# Recognising a mixed polar and aromatic surface on a DUF3850 protein

The site on this DUF3850 domain-containing protein posed a problem of mixed chemistry. Aromatic and aliphatic side chains lay among acidic and basic ones, so an antibody Fv had to cover nonpolar surface while finding partners for the charges it shielded from water.

Target sequence: MNEYAITSTPIRYENLIQGNLKFLIIEQVFFDEKVCIGDRLMIKERCAIKGEFTGRSAEFMITSVEKSFTMKGLHEAFLGLSITKISEKLNGSI

Starting Fv: VH: QVQLVESGGGVVQPGRSLRLSCAASGFNFSYAGLHWVRQAPGKGLEWVAVIMITQDQDSYIESVKGRFTISRDNSKNTLYLQMNSLRVEDTAVYYCALTRVKGNKIYYNWGQGTLVTVSS VL: DVVMTQSPLSLAVTLGQPASISCRSTQSLVSSDGKISVNWFQQRPGQSPRRLIYKYSNRDSGVPDRFSGSESGTDFTLKISRVEAEDVGLYYCMQSNQPIRTFGQGTKVEIK

A model of the two together, with the target as the first chain:
Amino acid sequence: MNEYAITSTPIRYENLIQGNLKFLIIEQVFFDEKVCIGDRLMIKERCAIKGEFTGRSAEFMITSVEKSFTMKGLHEAFLGLSITKISEKLNGSI
Amino acid sequence: QVQLVESGGGVVQPGRSLRLSCAASGFNFSYAGLHWVRQAPGKGLEWVAVIMITQDQDSYIESVKGRFTISRDNSKNTLYLQMNSLRVEDTAVYYCALTRVKGNKIYYNWGQGTLVTVSS
Amino acid sequence: DVVMTQSPLSLAVTLGQPASISCRSTQSLVSSDGKISVNWFQQRPGQSPRRLIYKYSNRDSGVPDRFSGSESGTDFTLKISRVEAEDVGLYYCMQSNQPIRTFGQGTKVEIK
Repeated sequence: MNEYAITSTPIRYENLIQGNLKFLIIEQVFFDEKVCIGDRLMIKERCAIKGEFTGRSAEFMITSVEKSFTMKGLHEAFLGLSITKISEKLNGSI
Repeated sequence: QVQLVESGGGVVQPGRSLRLSCAASGFNFSYAGLHWVRQAPGKGLEWVAVIMITQDQDSYIESVKGRFTISRDNSKNTLYLQMNSLRVEDTAVYYCALTRVKGNKIYYNWGQGTLVTVSS
Repeated sequence: DVVMTQSPLSLAVTLGQPASISCRSTQSLVSSDGKISVNWFQQRPGQSPRRLIYKYSNRDSGVPDRFSGSESGTDFTLKISRVEAEDVGLYYCMQSNQPIRTFGQGTKVEIK
């Protein structure tokens, strides 16, 4: 089980936390290894203007992985991920 | 043909700034991973910074955080590295590098490098 | 951060003889599906780096079969079965399990 970290703008982060957004597209080229179902994704909120982390983060589990081979219209540079929230960190620890 | 050409290197005193540019051609710039890698004289390669496309995020090695900024201009097919508060230990050849996916395989391409010398 | 430690840092080899370079990571680089994100690069004098091996043992296109890679846990090995004059240069292991890659210190290979 692998764990990855990515950043999110505050608006997108809030939609992820609220469950309004359950899907991400990520760049395959930054992760040389395959992302698998069951892998963990730590999403960290980052201020869009100042570029500083706000201290909020949440852990998600990857529930599906789509590639250009299986999803026409998705460029081969990207992966499509379905995700489900596991936990939130509210105090900026870790 | 994929081309990466770095520019902006030179000799500067500690505490000063430089901006490196990497002009790219021969590939779809918007679908490439973009990186800066450096090599200090007589030393090994060190991956310095990366900029992601879809998540609007950039990552840096600890020694340059707060001083260096990676950025891209897709309209000009150009990658930048703004280097502020330069230190002697930042002296290195700086390579622009890209990663591309083709057929479930990642390909690497490198520029020729541009020399940055920080000395008093 | 993942630290990659190479040994030796310098290696003098007689033409036609084998060479072996090792690399150790501070963390497991095995993904949940068993894949291993370790690469080997060659940098000939005055040139940009070139990948030799990806996913610890797969040769990149155009890489001679005298180059091979292997793993044992967190230890990785690049072998050159018969060193040729063109093999002079610097060799790096690199982990690609993270967006910021990490290189080993490099191993300088020379003909003695």

Every structure and change in binding described here was predicted, not measured. Numbering runs sequentially along each chain rather than following an antibody scheme.

## The heavy-chain loops and light-chain position 96

Step 1 changed heavy-chain Tyr31 to Arg and Asp58 to Ala, and light-chain Ser37 to Gly. Tyr31 had rested on target His75, Ala77 and Phe78, Asp58 had paired with target Arg46, and Ser37 had made only glancing contact. Interaction was predicted to be strongly disfavoured. No reliable pose emerged, perhaps because aromatic packing and a salt bridge were removed together.

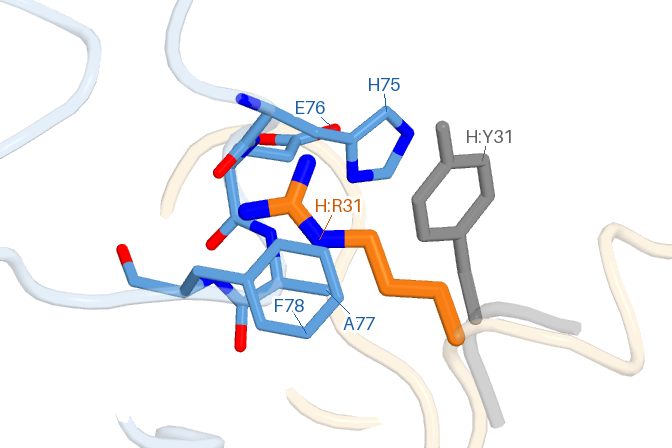
Heavy-chain Tyr31 to Arg, overlaid on the earlier pose, with the old side chain gray, the new one orange and target His75, Glu76, Ala77 and Phe78 blue. The close-ups each come from a single predicted structure, whose polar contacts are dashed; a bond that most other predictions lack is treated as absent in the text.

Step 2 changed heavy-chain Gln55 to Glu, Asp58 to Asn and Thr99 to Leu, and light-chain Ser96 to Gly. These had contacted target Ile25, Arg46, Val29 and Asp32, respectively. Set against the start, the variant was a far weaker predicted binder. It could not be placed with confidence, leaving the cause open.

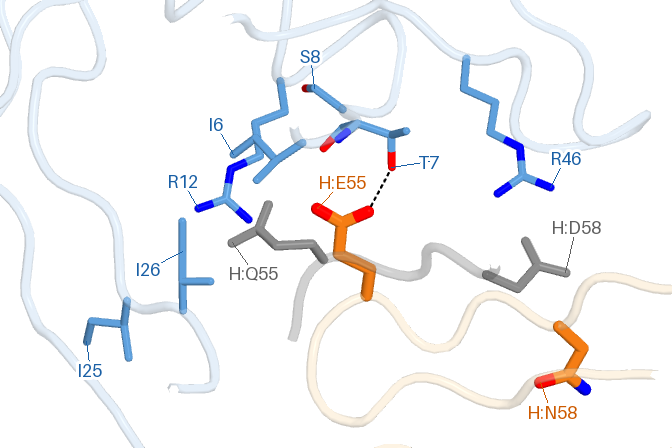
Heavy-chain Gln55 to Glu and Asp58 to Asn, with target Thr7, Arg12, Ile25 and Arg46.

Step 3 changed light-chain Ser96, hydrogen-bonded to target Asp32, to Leu. This binder was expected to stick better than the start and became the best design so far. Leucine lay against target Phe31 and Asp32, while light-chain Gln98 reached target Tyr4 and Phe30. Added aromatic contact probably outweighed the lost hydrogen bond.

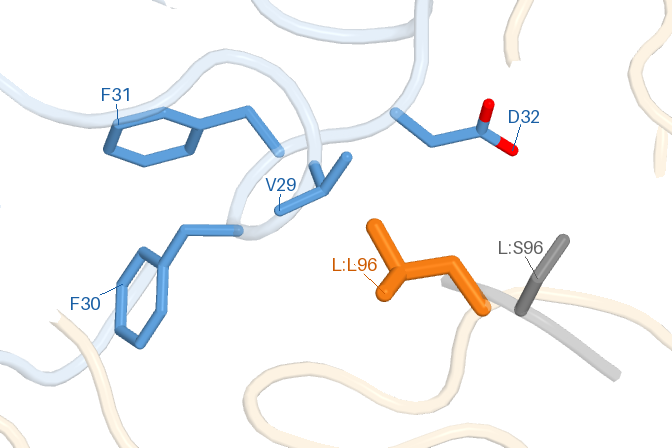
Light-chain Ser96 to Leu, with target Val29, Phe30, Phe31 and Asp32.

Step 4 changed heavy-chain Gly103, whose backbone bonded to target Glu76, to Asn. Predicted interaction was essentially unaffected, and glycine stayed. The bond persisted, presumably because it needed no side chain.

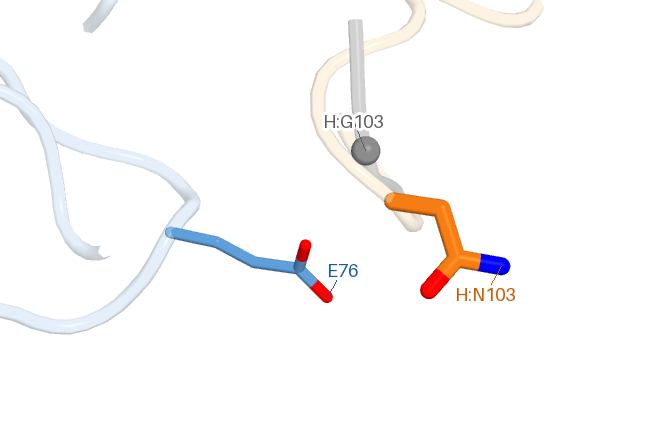
Heavy-chain Gly103 to Asn, with target Glu76.

Step 5 changed heavy-chain Gln57 to Thr. Glutamine had touched target Ile6 and hydrogen-bonded to the backbone of target Thr7. The variant was a weaker predicted binder than the best design so far. Its pose was uncertain, but short, branched threonine plausibly lacked the necessary reach.

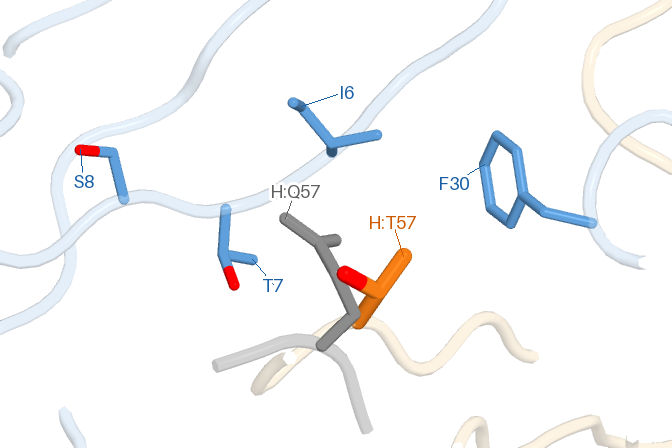
Heavy-chain Gln57 to Thr, with target Ile6, Thr7, Ser8 and Phe30.

## The CDR3 loops and their neighbours

Step 6 changed heavy-chain Asn104 to Asp and Tyr108 to Trp, and light-chain Gln98 to Glu. Only Gln98 had made substantial contact, with target Tyr4, Ala5 and Phe30. The binder was modelled to stick better, and all three substitutions were kept. In a shifted pose, Asp104 formed a salt bridge with target Lys67 and Glu98 with target Lys44, while Trp108 found no steady partner. Charge pairing was a likely contributor, though no substitution was tested alone.

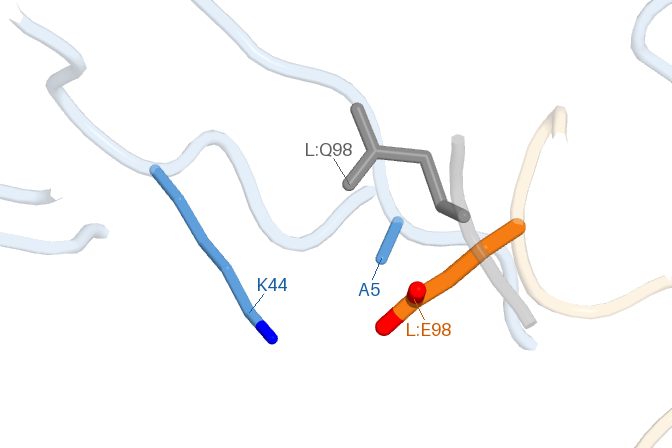
Light-chain Gln98 to Glu, with the old binder overlaid on the new pose beside target Ala5 and Lys44.

Step 7 changed heavy-chain Gln55 to Glu and Val101 to Ile, and light-chain Leu96 to Gly. On the target, Gln55 had engaged Thr7 and Phe30, Val101 had touched Gln28 and Ala77, and Leu96 had met Asp32. Computed interaction was strongly disfavoured, with no dependable pose to explain why.

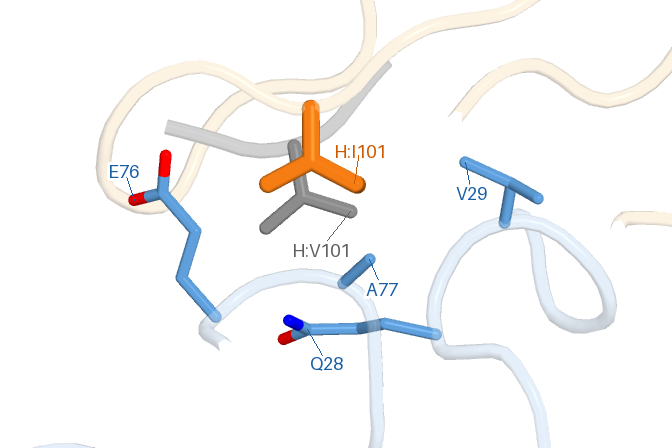
Heavy-chain Val101 to Ile, with target Gln28, Val29, Glu76 and Ala77.

Step 8 again changed heavy-chain Gln55 to Glu and light-chain Leu96 to Gly, now with heavy-chain Thr99 to Leu and light-chain Asp33 to Lys. Thr99 had touched target Val29, and Asp33 had grazed target Met1. The variant was a stronger predicted binder and was carried forward. Leu99 covered target Val29 and Asp32, and heavy-chain Ile106 and Trp108 also closed on Asp32. Glu55 and Gly96 made little contact, and the bridge to target Lys67 disappeared. Tighter packing around Asp32 may have compensated. The contrast cast suspicion on Ile101 in step 7, without isolating it.

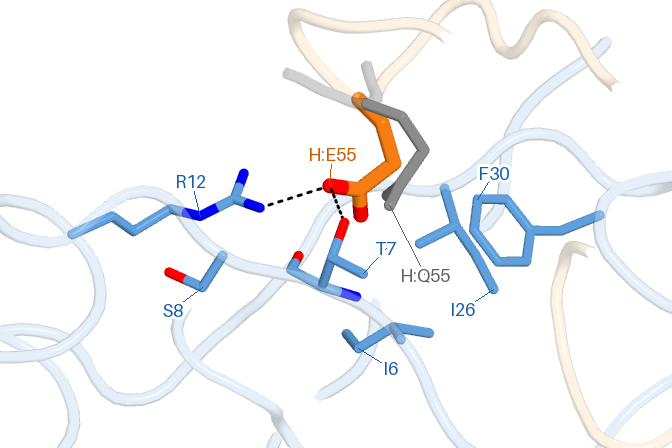
Heavy-chain Gln55 to Glu, with target Thr7, Arg12, Ile26 and Phe30.

Step 9 changed heavy-chain Asp58 to Asn and Arg100 to Gly, and light-chain Ile100 to Leu. The Asp58 backbone had bonded to target Arg46, Arg100 had brushed target Val29, and Ile100 had lacked steady contact. This binder was predicted to stick better and became the best design so far. The new residues scarcely met the target, although heavy-chain Gln57 gained a hydrogen bond to the backbone of target Cys47. The benefit may have come indirectly, through loop shape.

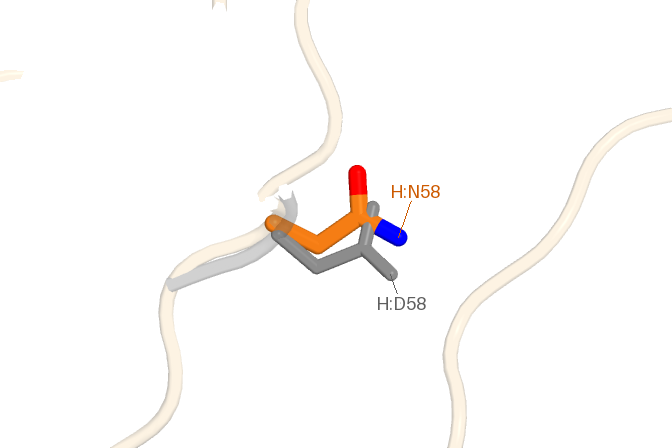
Heavy-chain Asp58 to Asn, with no target residue near enough to draw.

## The light chain and the target's amino terminus

Step 10 changed heavy-chain Leu99 to Val, and light-chain Gly34 to Asp, Lys35 to Arg and Arg101 to Lys. Leu99 had touched target Val29, while Gly34 and Lys35 had lain beside target Met1 and Glu3. Arg101 had bonded to the backbone of target Phe30 and paired with target Asp32. Interaction was predicted to be strongly disfavoured. Lys101 held neither contact, and Arg35 approached target Arg40. Loss of the multiply bonding guanidinium at 101 and like-charge repulsion were both plausible causes.

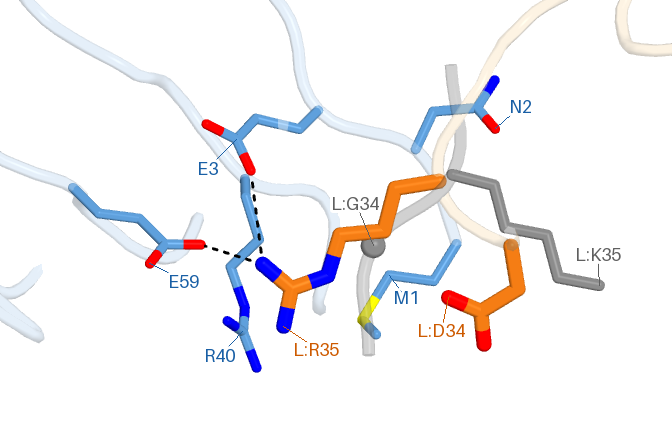
Light-chain Lys35 to Arg and Gly34 to Asp, with target Met1, Asn2, Glu3 and Arg40.

Step 11 changed light-chain Val30 to Gln, Ser37 to Tyr, Tyr56 to Leu and Asn97 to Trp. On the target, Val30 had touched Glu3 and Met42, while the others had hydrogen-bonded to Glu33, Asn2 and Ala5, respectively. The variant was a far weaker predicted binder. No convincing pose remained, possibly because large rings crowded sites suited to small polar residues.

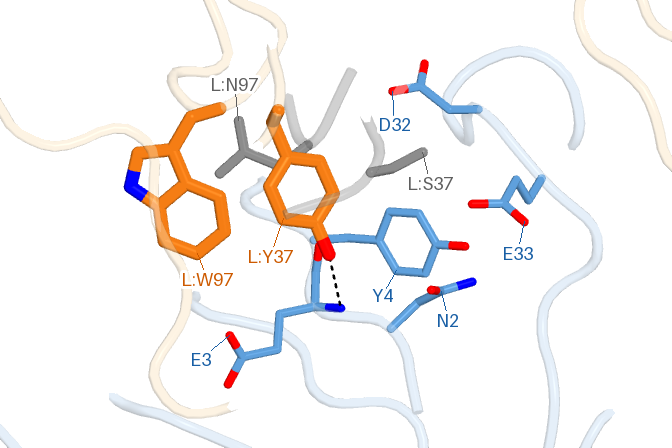
Light-chain Asn97 to Trp and Ser37 to Tyr, with target Asn2, Glu3, Tyr4, Asp32 and Glu33.

## Around target Glu27 and Phe30

Step 12 changed heavy-chain Thr54 to Pro. Threonine had nestled against target Ile25, Ile26 and Phe78, bonding to target Glu27 through both backbone and hydroxyl. The binder was expected to stick far worse. Proline only skimmed the surface, probably because it could donate neither hydrogen bond.

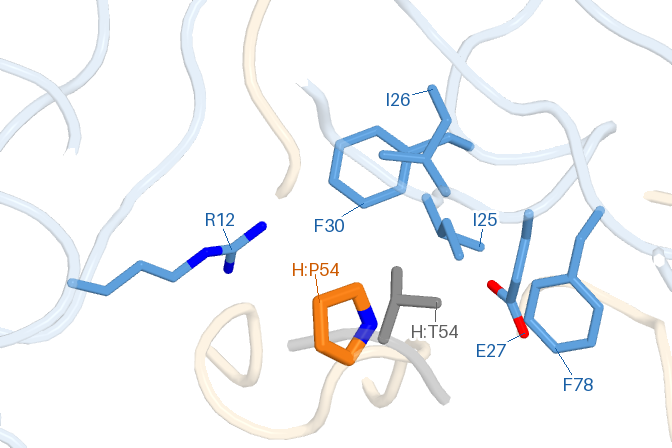
Heavy-chain Thr54 to Pro, with target Ile25, Ile26, Glu27 and Phe78.

Step 13 changed light-chain Pro99, which lay against target Phe30, to Ala. Modelled interaction was strongly disfavoured. Alanine still touched Phe30, but heavy-chain Thr54 and Glu55 lost packing contacts. The proline ring may have helped align both chains on the target.

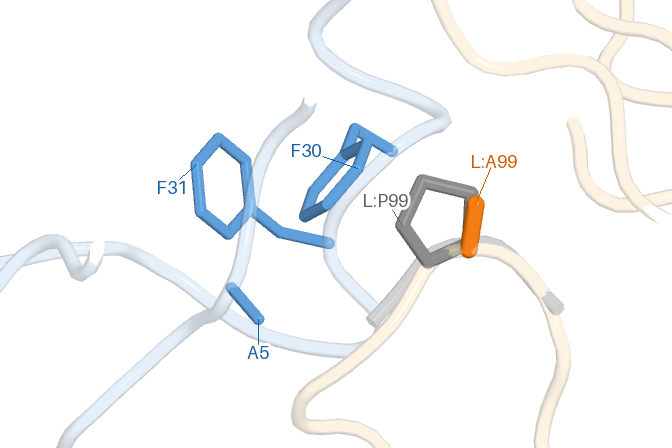
Light-chain Pro99 to Ala, with target Ala5, Phe30 and Phe31.

Step 14 changed heavy-chain Glu55, by then resting on target Phe30, to Tyr. The variant was a much weaker predicted binder. Tyrosine reached target Arg12, Leu24, Ile25 and Ile26, but heavy-chain Thr54 lost packing and heavy-chain Asp56 lost its salt bridge to Arg12. The ring apparently gained contacts at its neighbours' expense.

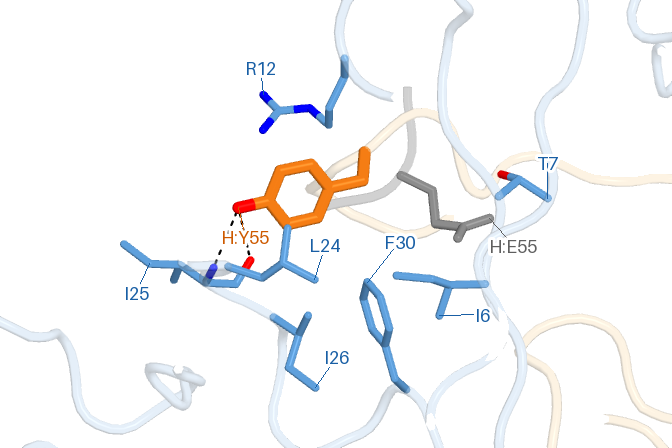
Heavy-chain Glu55 to Tyr, with target Arg12, Leu24, Ile25, Ile26 and Phe30.

Step 15 changed heavy-chain Ile53 to Val, and light-chain Asn39 to Asp, Tyr56 to Leu and Gly96 to Arg. Ile53 had contacted target Glu27 and Phe78, Tyr56 had bonded to target Asn2, and the others had made marginal contact. The binder was computed to stick far worse. The pose shifted, the Asn2 bond vanished, and heavy-chain Lys65 neared the like charge of target Arg46. Any of these could have contributed.

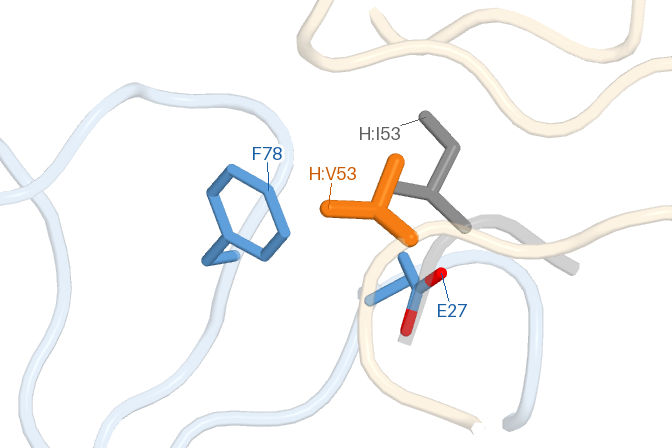
Heavy-chain Ile53 to Val, with target Glu27 and Phe78.

Step 16 changed heavy-chain Met52 to Glu and Ile53 to Pro, and light-chain Glu98 to His and Arg101 to Trp. The first pair had contacted target Glu27, and the second had formed salt bridges with target Lys44 and Asp32. Predicted interaction was strongly disfavoured. No trustworthy pose emerged, but placing an acid near Glu27 while removing two charge pairs was probably costly.

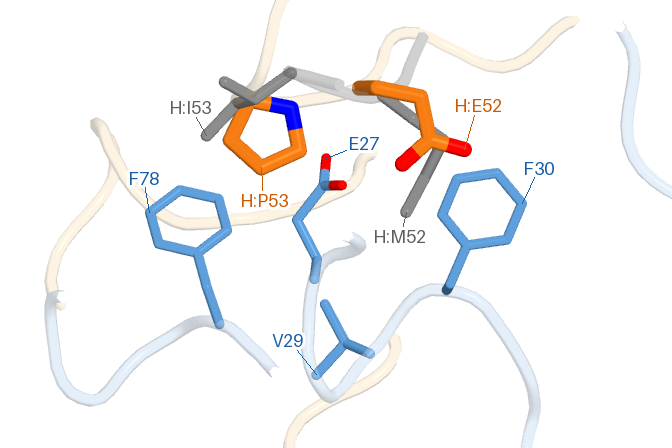
Heavy-chain Met52 to Glu and Ile53 to Pro, overlaid on the earlier pose, with target Glu27, Val29, Phe30 and Phe78.

## The whole interface

The best design overall came from step 9, with a confidently modelled interface and far better predicted binding than the start. It carried heavy-chain Glu55, Asn58, Leu99, Gly100, Asp104 and Trp108, and light-chain Lys33, Gly96, Glu98 and Leu100.

Final Fv: VH: QVQLVESGGGVVQPGRSLRLSCAASGFNFSYAGLHWVRQAPGKGLEWVAVIMITEDQNSYIESVKGRFTISRDNSKNTLYLQMNSLRVEDTAVYYCALLGVKGDKIYWNWGQGTLVTVSS VL: DVVMTQSPLSLAVTLGQPASISCRSTQSLVSSKGKISVNWFQQRPGQSPRRLIYKYSNRDSGVPDRFSGSESGTDFTLKISRVEAEDVGLYYCMQGNEPLRTFGQGTKVEIK

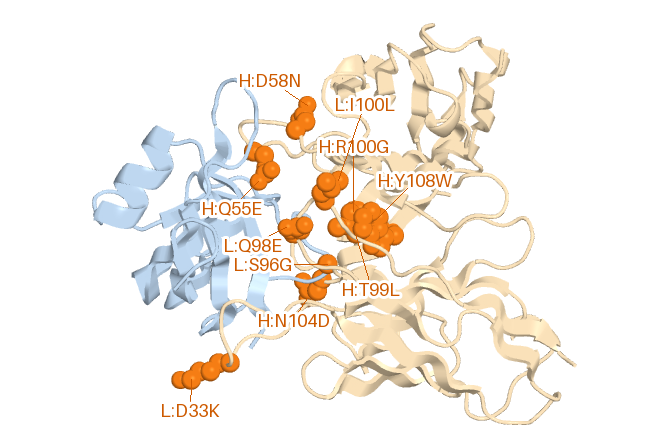
The final complex, with the target pale blue, the binder pale orange and side chains differing from the start as orange spheres.

In the heavy chain, the predictions favoured nonpolar packing by Tyr31, Met52 and Ile53 around target Phe78 and Phe30, and by Leu99 on target Val29. They also favoured a small hydrogen-bond donor at 54 for target Glu27 and a long polar side chain at 57.

In the light chain, they favoured proline at 99 against target Phe30, an acid at 98 facing target Lys44, and backbone pairing by Lys35 and Asn97 along the target's amino terminus. Target Asp32 was enclosed by light-chain Arg51 and Arg101 and heavy-chain Ile106 and Trp108.

Single substitutions gave the clearest predicted warnings: avoid proline at heavy-chain 54, tyrosine at heavy-chain 55, threonine at heavy-chain 57 and alanine at light-chain 99. Combined substitutions argued more tentatively against replacing light-chain Arg101 or crowding light-chain positions 37 and 97 with large rings.